# Nanobody variants against a Streptomyces Psq domain

The target was a helix-turn-helix Psq domain from Streptomyces.

Target sequence: MTTAALEEVRSWPGTVSIQKAASALGISRNQLSRLIRSGQSPVRTIEMGSHCRIVTASLARVLDGGEA

Starting nanobody, numbered sequentially: EVQLVESGGGLVQPGGSLRLSCAASGFTGIIVSMAWYRQAPGKGRELVAGIIRGRFTYYADSVKGRFTISRDNAKNTLYLQMNSLRPEDTAVYYCAARDLSVSPTDGGFDYWGQGTLVTVSS

This is the structural model for those sequences.
């Protein structure tokens, strides 16, 4: 059921960078960043001052076919 | 073996429409995202549109409102409906896919098709 890539993502820290999330989703870092800035992110984010991190559990759920 | 096969390219007049298809076969895992890229002669490859898990779509600014990406999960087929075509849309269009069974790496898509030519000319 669970693929090797999904198992790897689930092993990541509780948050990951935009770059790392974009690679898992198969889109560019810039495209994911644009989606986040426009309020259209496919995954949940956490604001940390001027930085944005991706919630790993949300990423895993989307990759597995669920809701963010 | 994993294969992506594009079809539906051809010659069309400006203002016309085409529908591209990309049939995916040979996958043993889950295709998490698919996208269309294009490359005009003498230029780099650029994103046209993408779709994540058959639900979340995104587009290059140059095609928003004219192109629609969709995916038939039952047939594992990706589509690109191209309306209001312009001469600058002339390019070879490529299908790309991200397979969840492949470990994530920097670089995005794991598989690419051979391309289908779209020519928009009066």
């Amino acid at each position: 059921m669970t693929t090797a890539a999904l198992e790897e993502v689930r092993s990541w820290p509780g948050t990951v960078s935009i770059q790392k999330a974009a690679s898992a989703l198969g889109i560019s870092r810039n495209q994911l960043s644009r989606l986040i800035r426009s309020g259209q992110s496919p995954v949940r984010t956490i604001e940390m001052g001027s930085h944005c991190r991706i919630v790993t559990a949300s990423l895993a759920r989307v990759l597995d076919g669920g809701e963010a | 073996e994993v294969q992506l096969v594009e079809s539906g390219g051809g010659l069309v007049q400006p203002g016309g429409s085409l529908r591209l298809s990309c049939a995916a076969s040979g996958f043993t895992g889950i295709i998490v995202s698919m996208a269309w890229y294009r490359q005009a002669p003498g230029k780099g490859r650029e994103l046209v549109a993408g779709i994540i898990r058959g639900r979340f779509t995104y587009y290059a600014d140059s095609v928003k409102g004219r192109f629609t990406i969709s995916r038939d999960n039952a047939k594992n087929t990706l589509y690109l409906q191209m309306n209001s075509l312009r001469p600058e849309d002339t390019a070879v269009y490529y299908c790309a896919a991200r397979d969840l069974s492949v470990s994530p790496t920097d670089g995005g898509f794991d598989y690419w098709g051979q391309g289908t030519l779209v020519t928009v000319s009066s």

All structures and binding effects here are model predictions, and experiments might show otherwise.

## 1. S33→F/L100→F/S103→D

Predicted affinity fell sharply after S33→F/L100→F/S103→D, with the starting design as reference. Originally, S33 in CDR1 hydrogen-bonded to the backbone of target L25, while in CDR3 L100 lay against target T3 and L63 and S103 bonded to target E8. The variant could not be placed reliably, so crowding at position 33 and repulsion from E8 were only possibilities.

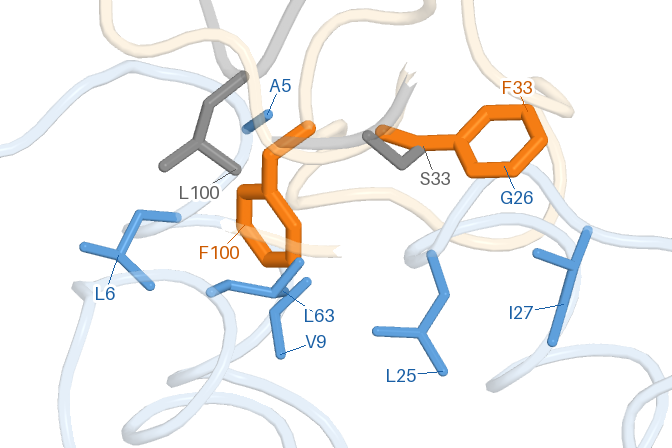
L100→F and S33→F on the earlier pose, with old side chains gray, new ones orange and target residues, including A5, L25 and L63, blue. Only one of the repeated predictions is pictured each time, with dashes for its possible hydrogen bonds; a bond that most other predictions lack is treated as absent in the text.

## 2. R55→V/R98→M

In the model, R55→V/R98→M rendered the binder much less sticky. R55 in CDR2 had formed a salt bridge with target E67 and bonded to the G65 backbone; R98 in CDR3 had bonded to the backbone of target A24. No dependable pose emerged, but neither replacement side chain could donate such bonds.

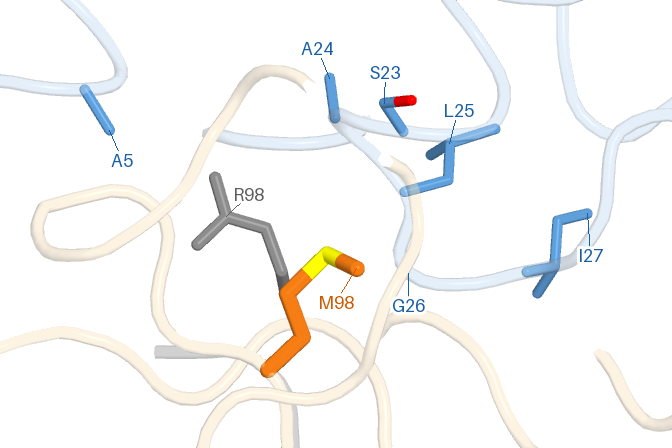
R98→M on the earlier pose, near target S23, A24 and G26.

## 3. F56→Y/S103→Y

The F56→Y/S103→Y variant, set against the running best, was predicted to bind about equally well and was not kept. In CDR2, Y56 retained phenylalanine's contact with target P42 but lost L35 and Q40. Y103 traded the hydrogen bond to target E8 for packing against A4 and E8. Gains and losses may have cancelled.

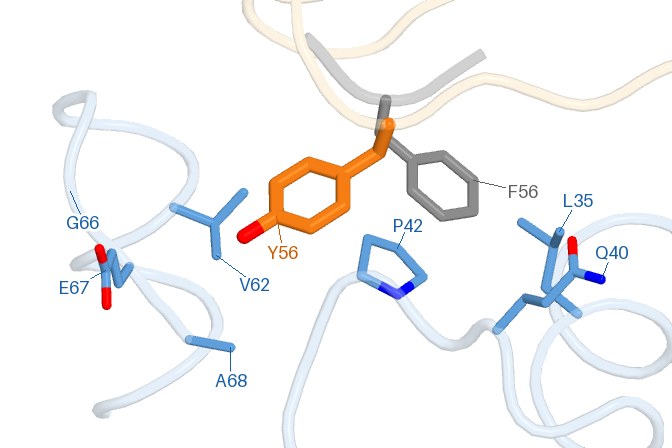
F56→Y beside target L35, Q40 and P42.

## 4. L100→V/P104→Y

According to the model, L100→V/P104→Y likely diminished binding. V100 only grazed target A5, losing leucine's packing and its backbone bonds to target T3 and A5. P104 had nestled against target A5, W12 and A24, whereas Y104 made a backbone bond to target S23. Binder S33 and S103 also lost their hydrogen bonds, suggesting a wider disturbance.

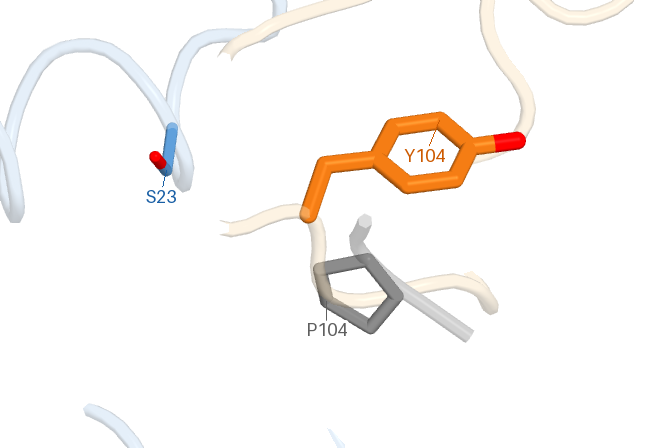
P104→Y near target S23, with the old binder laid onto the new pose.

## 5. L100→V/S101→N

Relative to the running best, L100→V/S101→N weakened the predicted association. S101 had only brushed target residues 3 to 5, while L100 gripped that stretch and reached target L63. The shorter, branched valine was a plausible cause, although it was never tested alone and this variant's placement was uncertain.

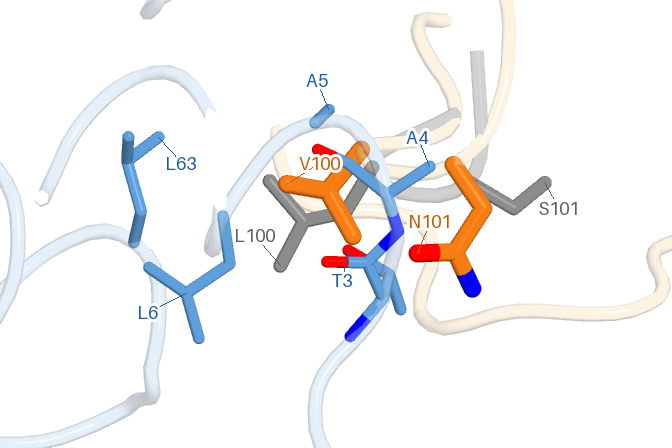
L100→V/S101→N on the earlier pose, near target T3, A4, A5 and L63.

## 6. G29→S/F56→T/V102→T

Computed affinity increased with G29→S/F56→T/V102→T, which became the running best. The smaller T56 kept target P42 and exchanged L35 and Q40 for V62; neither S29 nor T102 made steady contact. Binder I52 gained target V62 and L63, and framework Y37 bonded to target Q31, while binder S33 and Y58 lost contacts. Repacking around CDR2 may have helped, though no mutation was isolated.

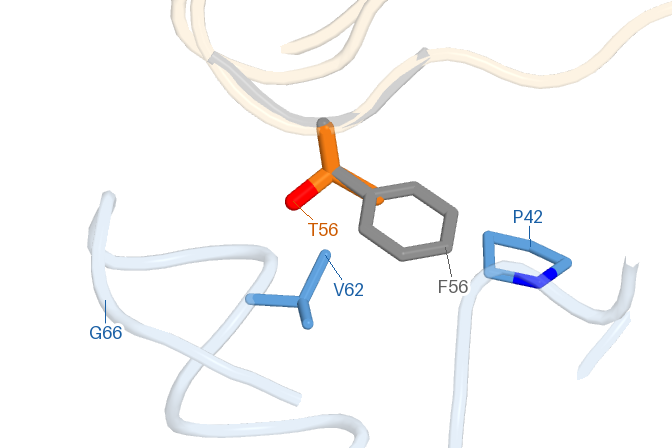
F56→T near target P42 and V62, with the old binder laid onto the new pose.

## 7. R53→N/D110→P

R53→N/D110→P made the modelled binder stickier, and both mutations were carried forward. R53 in CDR2 had rested along target L63, D64 and G65. In a shifted pose, N53 met target V62 and G65 and bonded to the G66 backbone, a job suited to a short amide. Binder S33 regained its bond to target L25. Position 110 made no steady contact, but proline might have helped by stiffening CDR3.

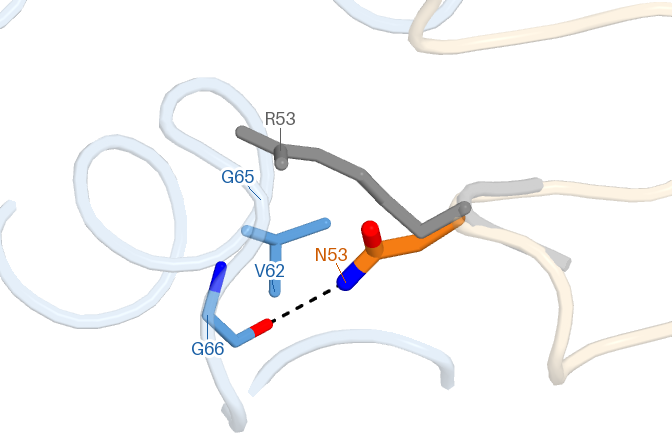
R53→N near target V62, G65 and G66, with the old binder laid onto the new pose.

## 8. I30→P/T102→V

The I30→P/T102→V variant was a stronger predicted binder than the running best and replaced it. In CDR1, position 30 left target D64 and G65 for M1, while the restored V102 skimmed target A5 as threonine had. Binder N53 added a bond to the backbone of target V62, and R55 lost its packing with target E67. A subtle change in loop shape could have been responsible.

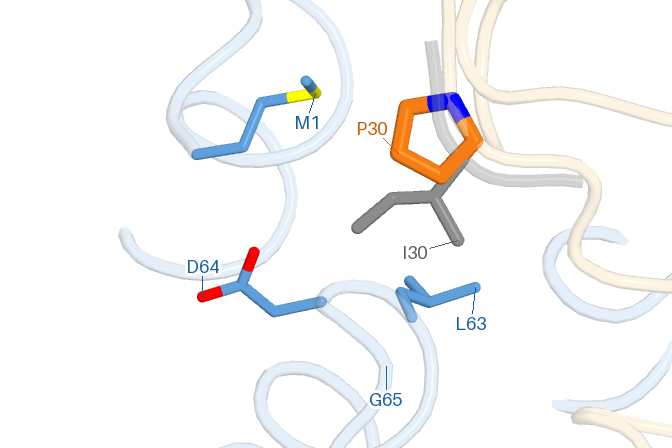
I30→P with target M1, L63, D64 and G65.

## 9. N53→Y/R98→S/P104→K

By the model's account, N53→Y/R98→S/P104→K likely reduced binding severely. N53 had bonded to the target backbone at V62 and G66, and R98 at S23 and A24. P104 had fitted among target A5, E8, V9, W12 and A24, a largely nonpolar patch that seemed ill-suited to lysine. With three anchors changed and no trustworthy pose, blame could not be apportioned.

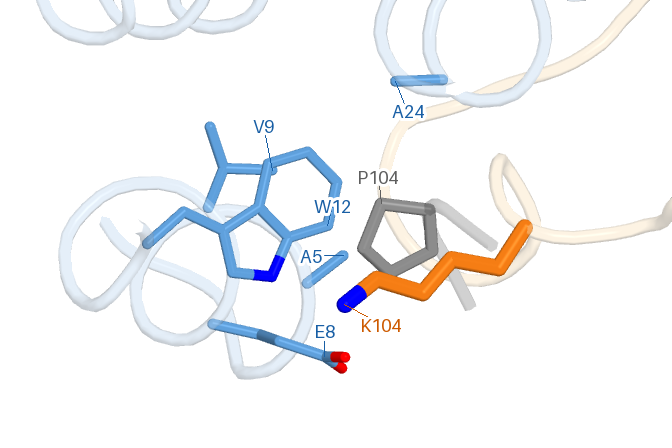
P104→K on the earlier pose, among target A5, E8, V9, W12 and A24.

## 10. Y58→D/L100→S

Compared with the running best, Y58→D/L100→S loosened the computed association. Y58 in CDR2 had covered target I27, Q31 and L35; D58 instead hydrogen-bonded to Q31 and formed a salt bridge with target R34. S100 bonded to target T3 and L63 but no longer packed against T3. The new polar contacts apparently did not repay the lost hydrophobic burial.

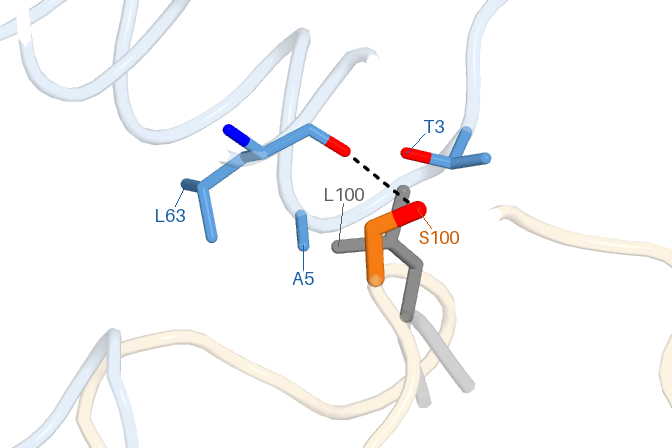
L100→S beside target T3, A5 and L63.

## 11. T105→Y/D106→N

Predicted affinity was roughly maintained after T105→Y/D106→N, and the running best stood. Where T105 in CDR3 had made only glancing contacts, Y105 packed against and hydrogen-bonded to target E8 and W12. N106, like aspartate, hardly reached target S23. The contacts did not explain why the richer interface brought no gain.

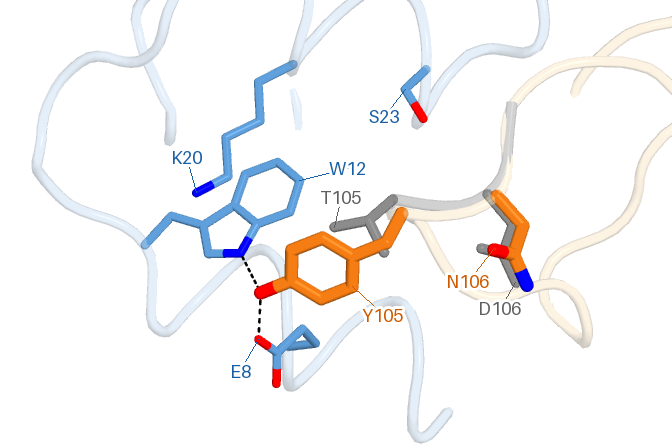
T105→Y/D106→N with target E8, W12, K20 and S23.

## 12. R55→G/Y58→E/P104→N

R55→G/Y58→E/P104→N left the binder far less sticky in the prediction, with no settled placement. It removed the arginine that bonded to the backbone of target G66, the aromatic ring over target I27 and L35, and the proline beside target W12. Putting polar groups at both hydrophobic patches probably contributed.

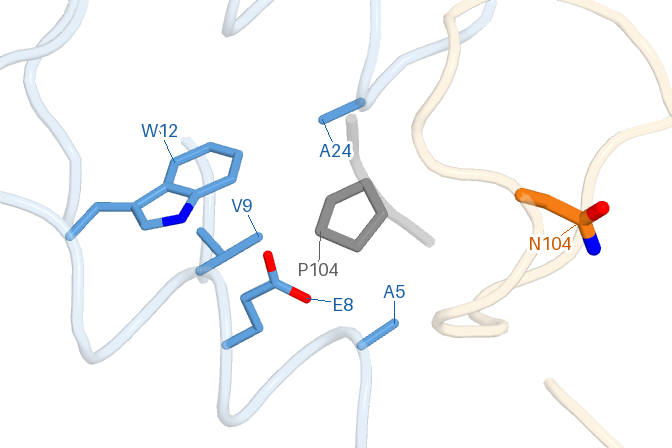
P104→N on the earlier pose, near target V9, W12 and A24.

## 13. P30→N/N53→L/F109→T

Set against the running best, P30→N/N53→L/F109→T was a much weaker predicted binder. N30 still touched target M1. L53 stayed against target V62 but lacked the amide that had bonded to the V62 and G66 backbone, and T109 in CDR3 lost phenylalanine's contact with target G26. Those losses looked the likelier causes, although neighbouring contacts also shifted.

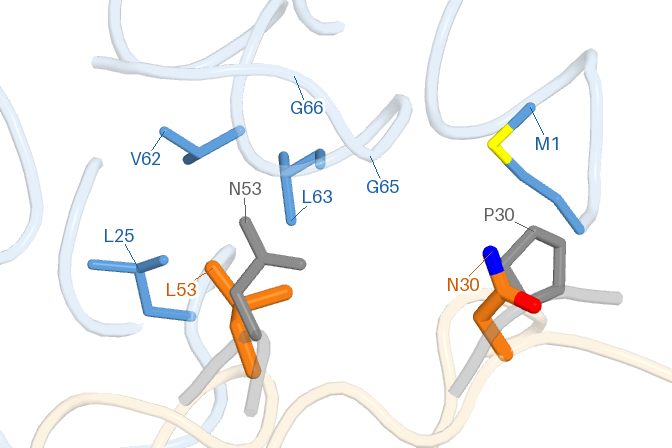
N53→L and P30→N with target M1, V62, G65 and G66.

## 14. R55→L/S103→G/G108→D

The model indicated that R55→L/S103→G/G108→D likely cut binding steeply, and it could not position the variant with confidence. Leucine could not replace R55's side-chain bond to the backbone of target G66. Binder S103 and G108 had scarcely met the target, but adding one glycine and removing another might have altered CDR3's conformation.

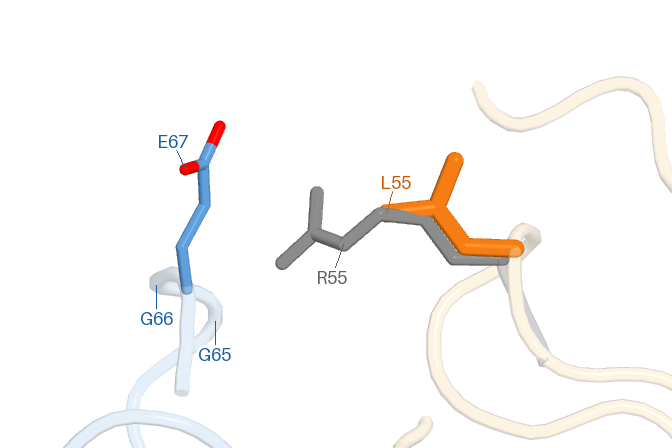
R55→L on the earlier pose, beside target G65, G66 and E67.

## 15. P30→I/Y58→S

Relative to the running best, P30→I/Y58→S weakened the modelled association. I30 kept target M1 and recovered D64 and G65, but binder N53 lost its bond to target V62. S58 lost target I27 and only brushed Q31 and L35, presumably being too small to cover that surface. Either mutation could have mattered.

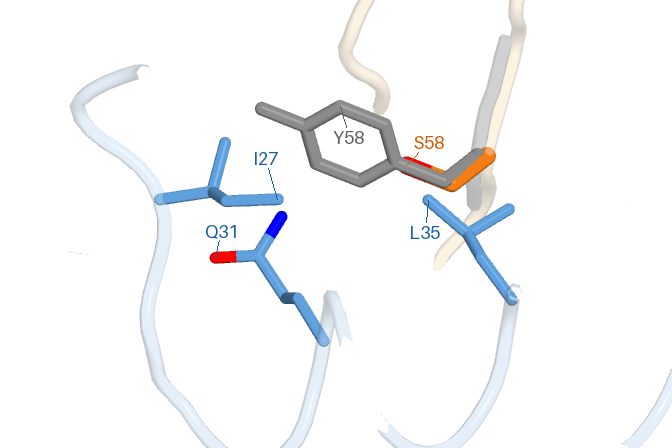
Y58→S facing target I27, Q31 and L35.

## 16. I52→V/L100→W/T105→A

Expected affinity held about level with I52→V/L100→W/T105→A, which was not carried forward. W100 kept target T3 and L63 and added A5 and L6, so a large ring could be accommodated. Position 52 moved from target I27 and P42 to V62 and L63, and A105 remained peripheral. Binder N53 exchanged its backbone partners for target L63, possibly offsetting the extra packing.

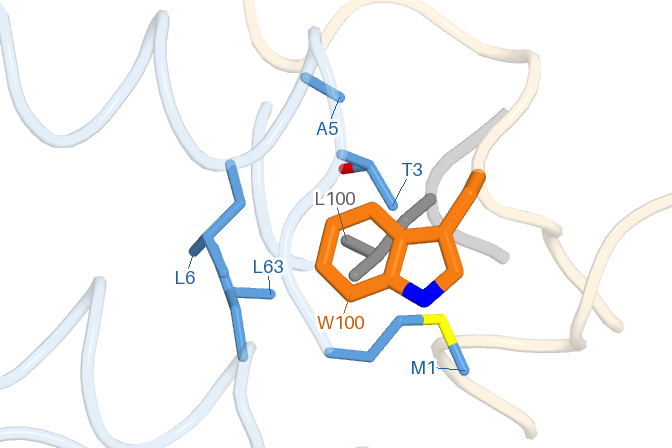
L100→W among target T3, A5, L6 and L63.

## 17. I52→L/Y58→N/P104→L

I52→L/Y58→N/P104→L rendered the binder far less sticky in the calculation. I52 and Y58 had both lain against target I27, and P104 had combined its packing with a backbone bond to target A24. Leucine kept position 104 hydrophobic, hinting that proline's shape mattered, but the other mutations and an unreliable pose left that open.

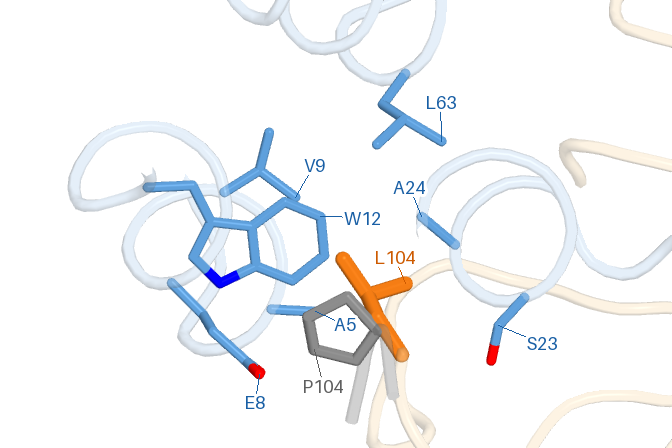
P104→L with target A5, V9, W12 and A24.

## The best design and what the target favored

Variant 8 was the best overall, with far better predicted binding than the start. It carried G29→S/I30→P/R53→N/F56→T/D110→P, position 102 having returned to valine.

Final sequence: EVQLVESGGGLVQPGGSLRLSCAASGFTSPIVSMAWYRQAPGKGRELVAGIINGRTTYYADSVKGRFTISRDNAKNTLYLQMNSLRPEDTAVYYCAARDLSVSPTDGGFPYWGQGTLVTVSS

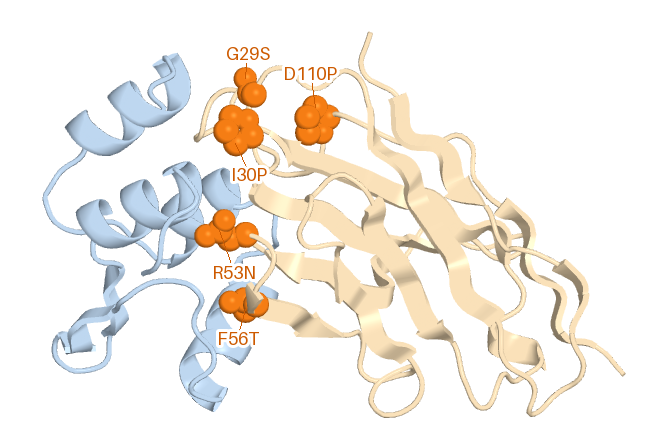
The final complex, with the target pale blue, the binder pale orange and side chains that differ from the start as orange spheres.

The predictions favored a binder that hydrogen-bonded to exposed target backbone. Binder S33 and R98 served target residues 23 to 25, while a short amide at 53 and arginine at 55 served the stretch from target V62 to G66.

Around these bonds, they favored nonpolar packing: proline at 104 against target V9 and W12, a large hydrophobe at 100 against target T3 and L63, tyrosine at 58 over target I27 and L35, and phenylalanine at 109 on target G26. Binder P30, V32, I52 and a compact T56 completed the interface.

The predictions argued against hydrophobic replacements at 53, 55 or 98, smaller side chains at 58 or 100, and replacing P104. Tyrosine at 103 or 105 added contacts without evident benefit. Because every variant combined mutations, these preferences for individual positions remained inferences.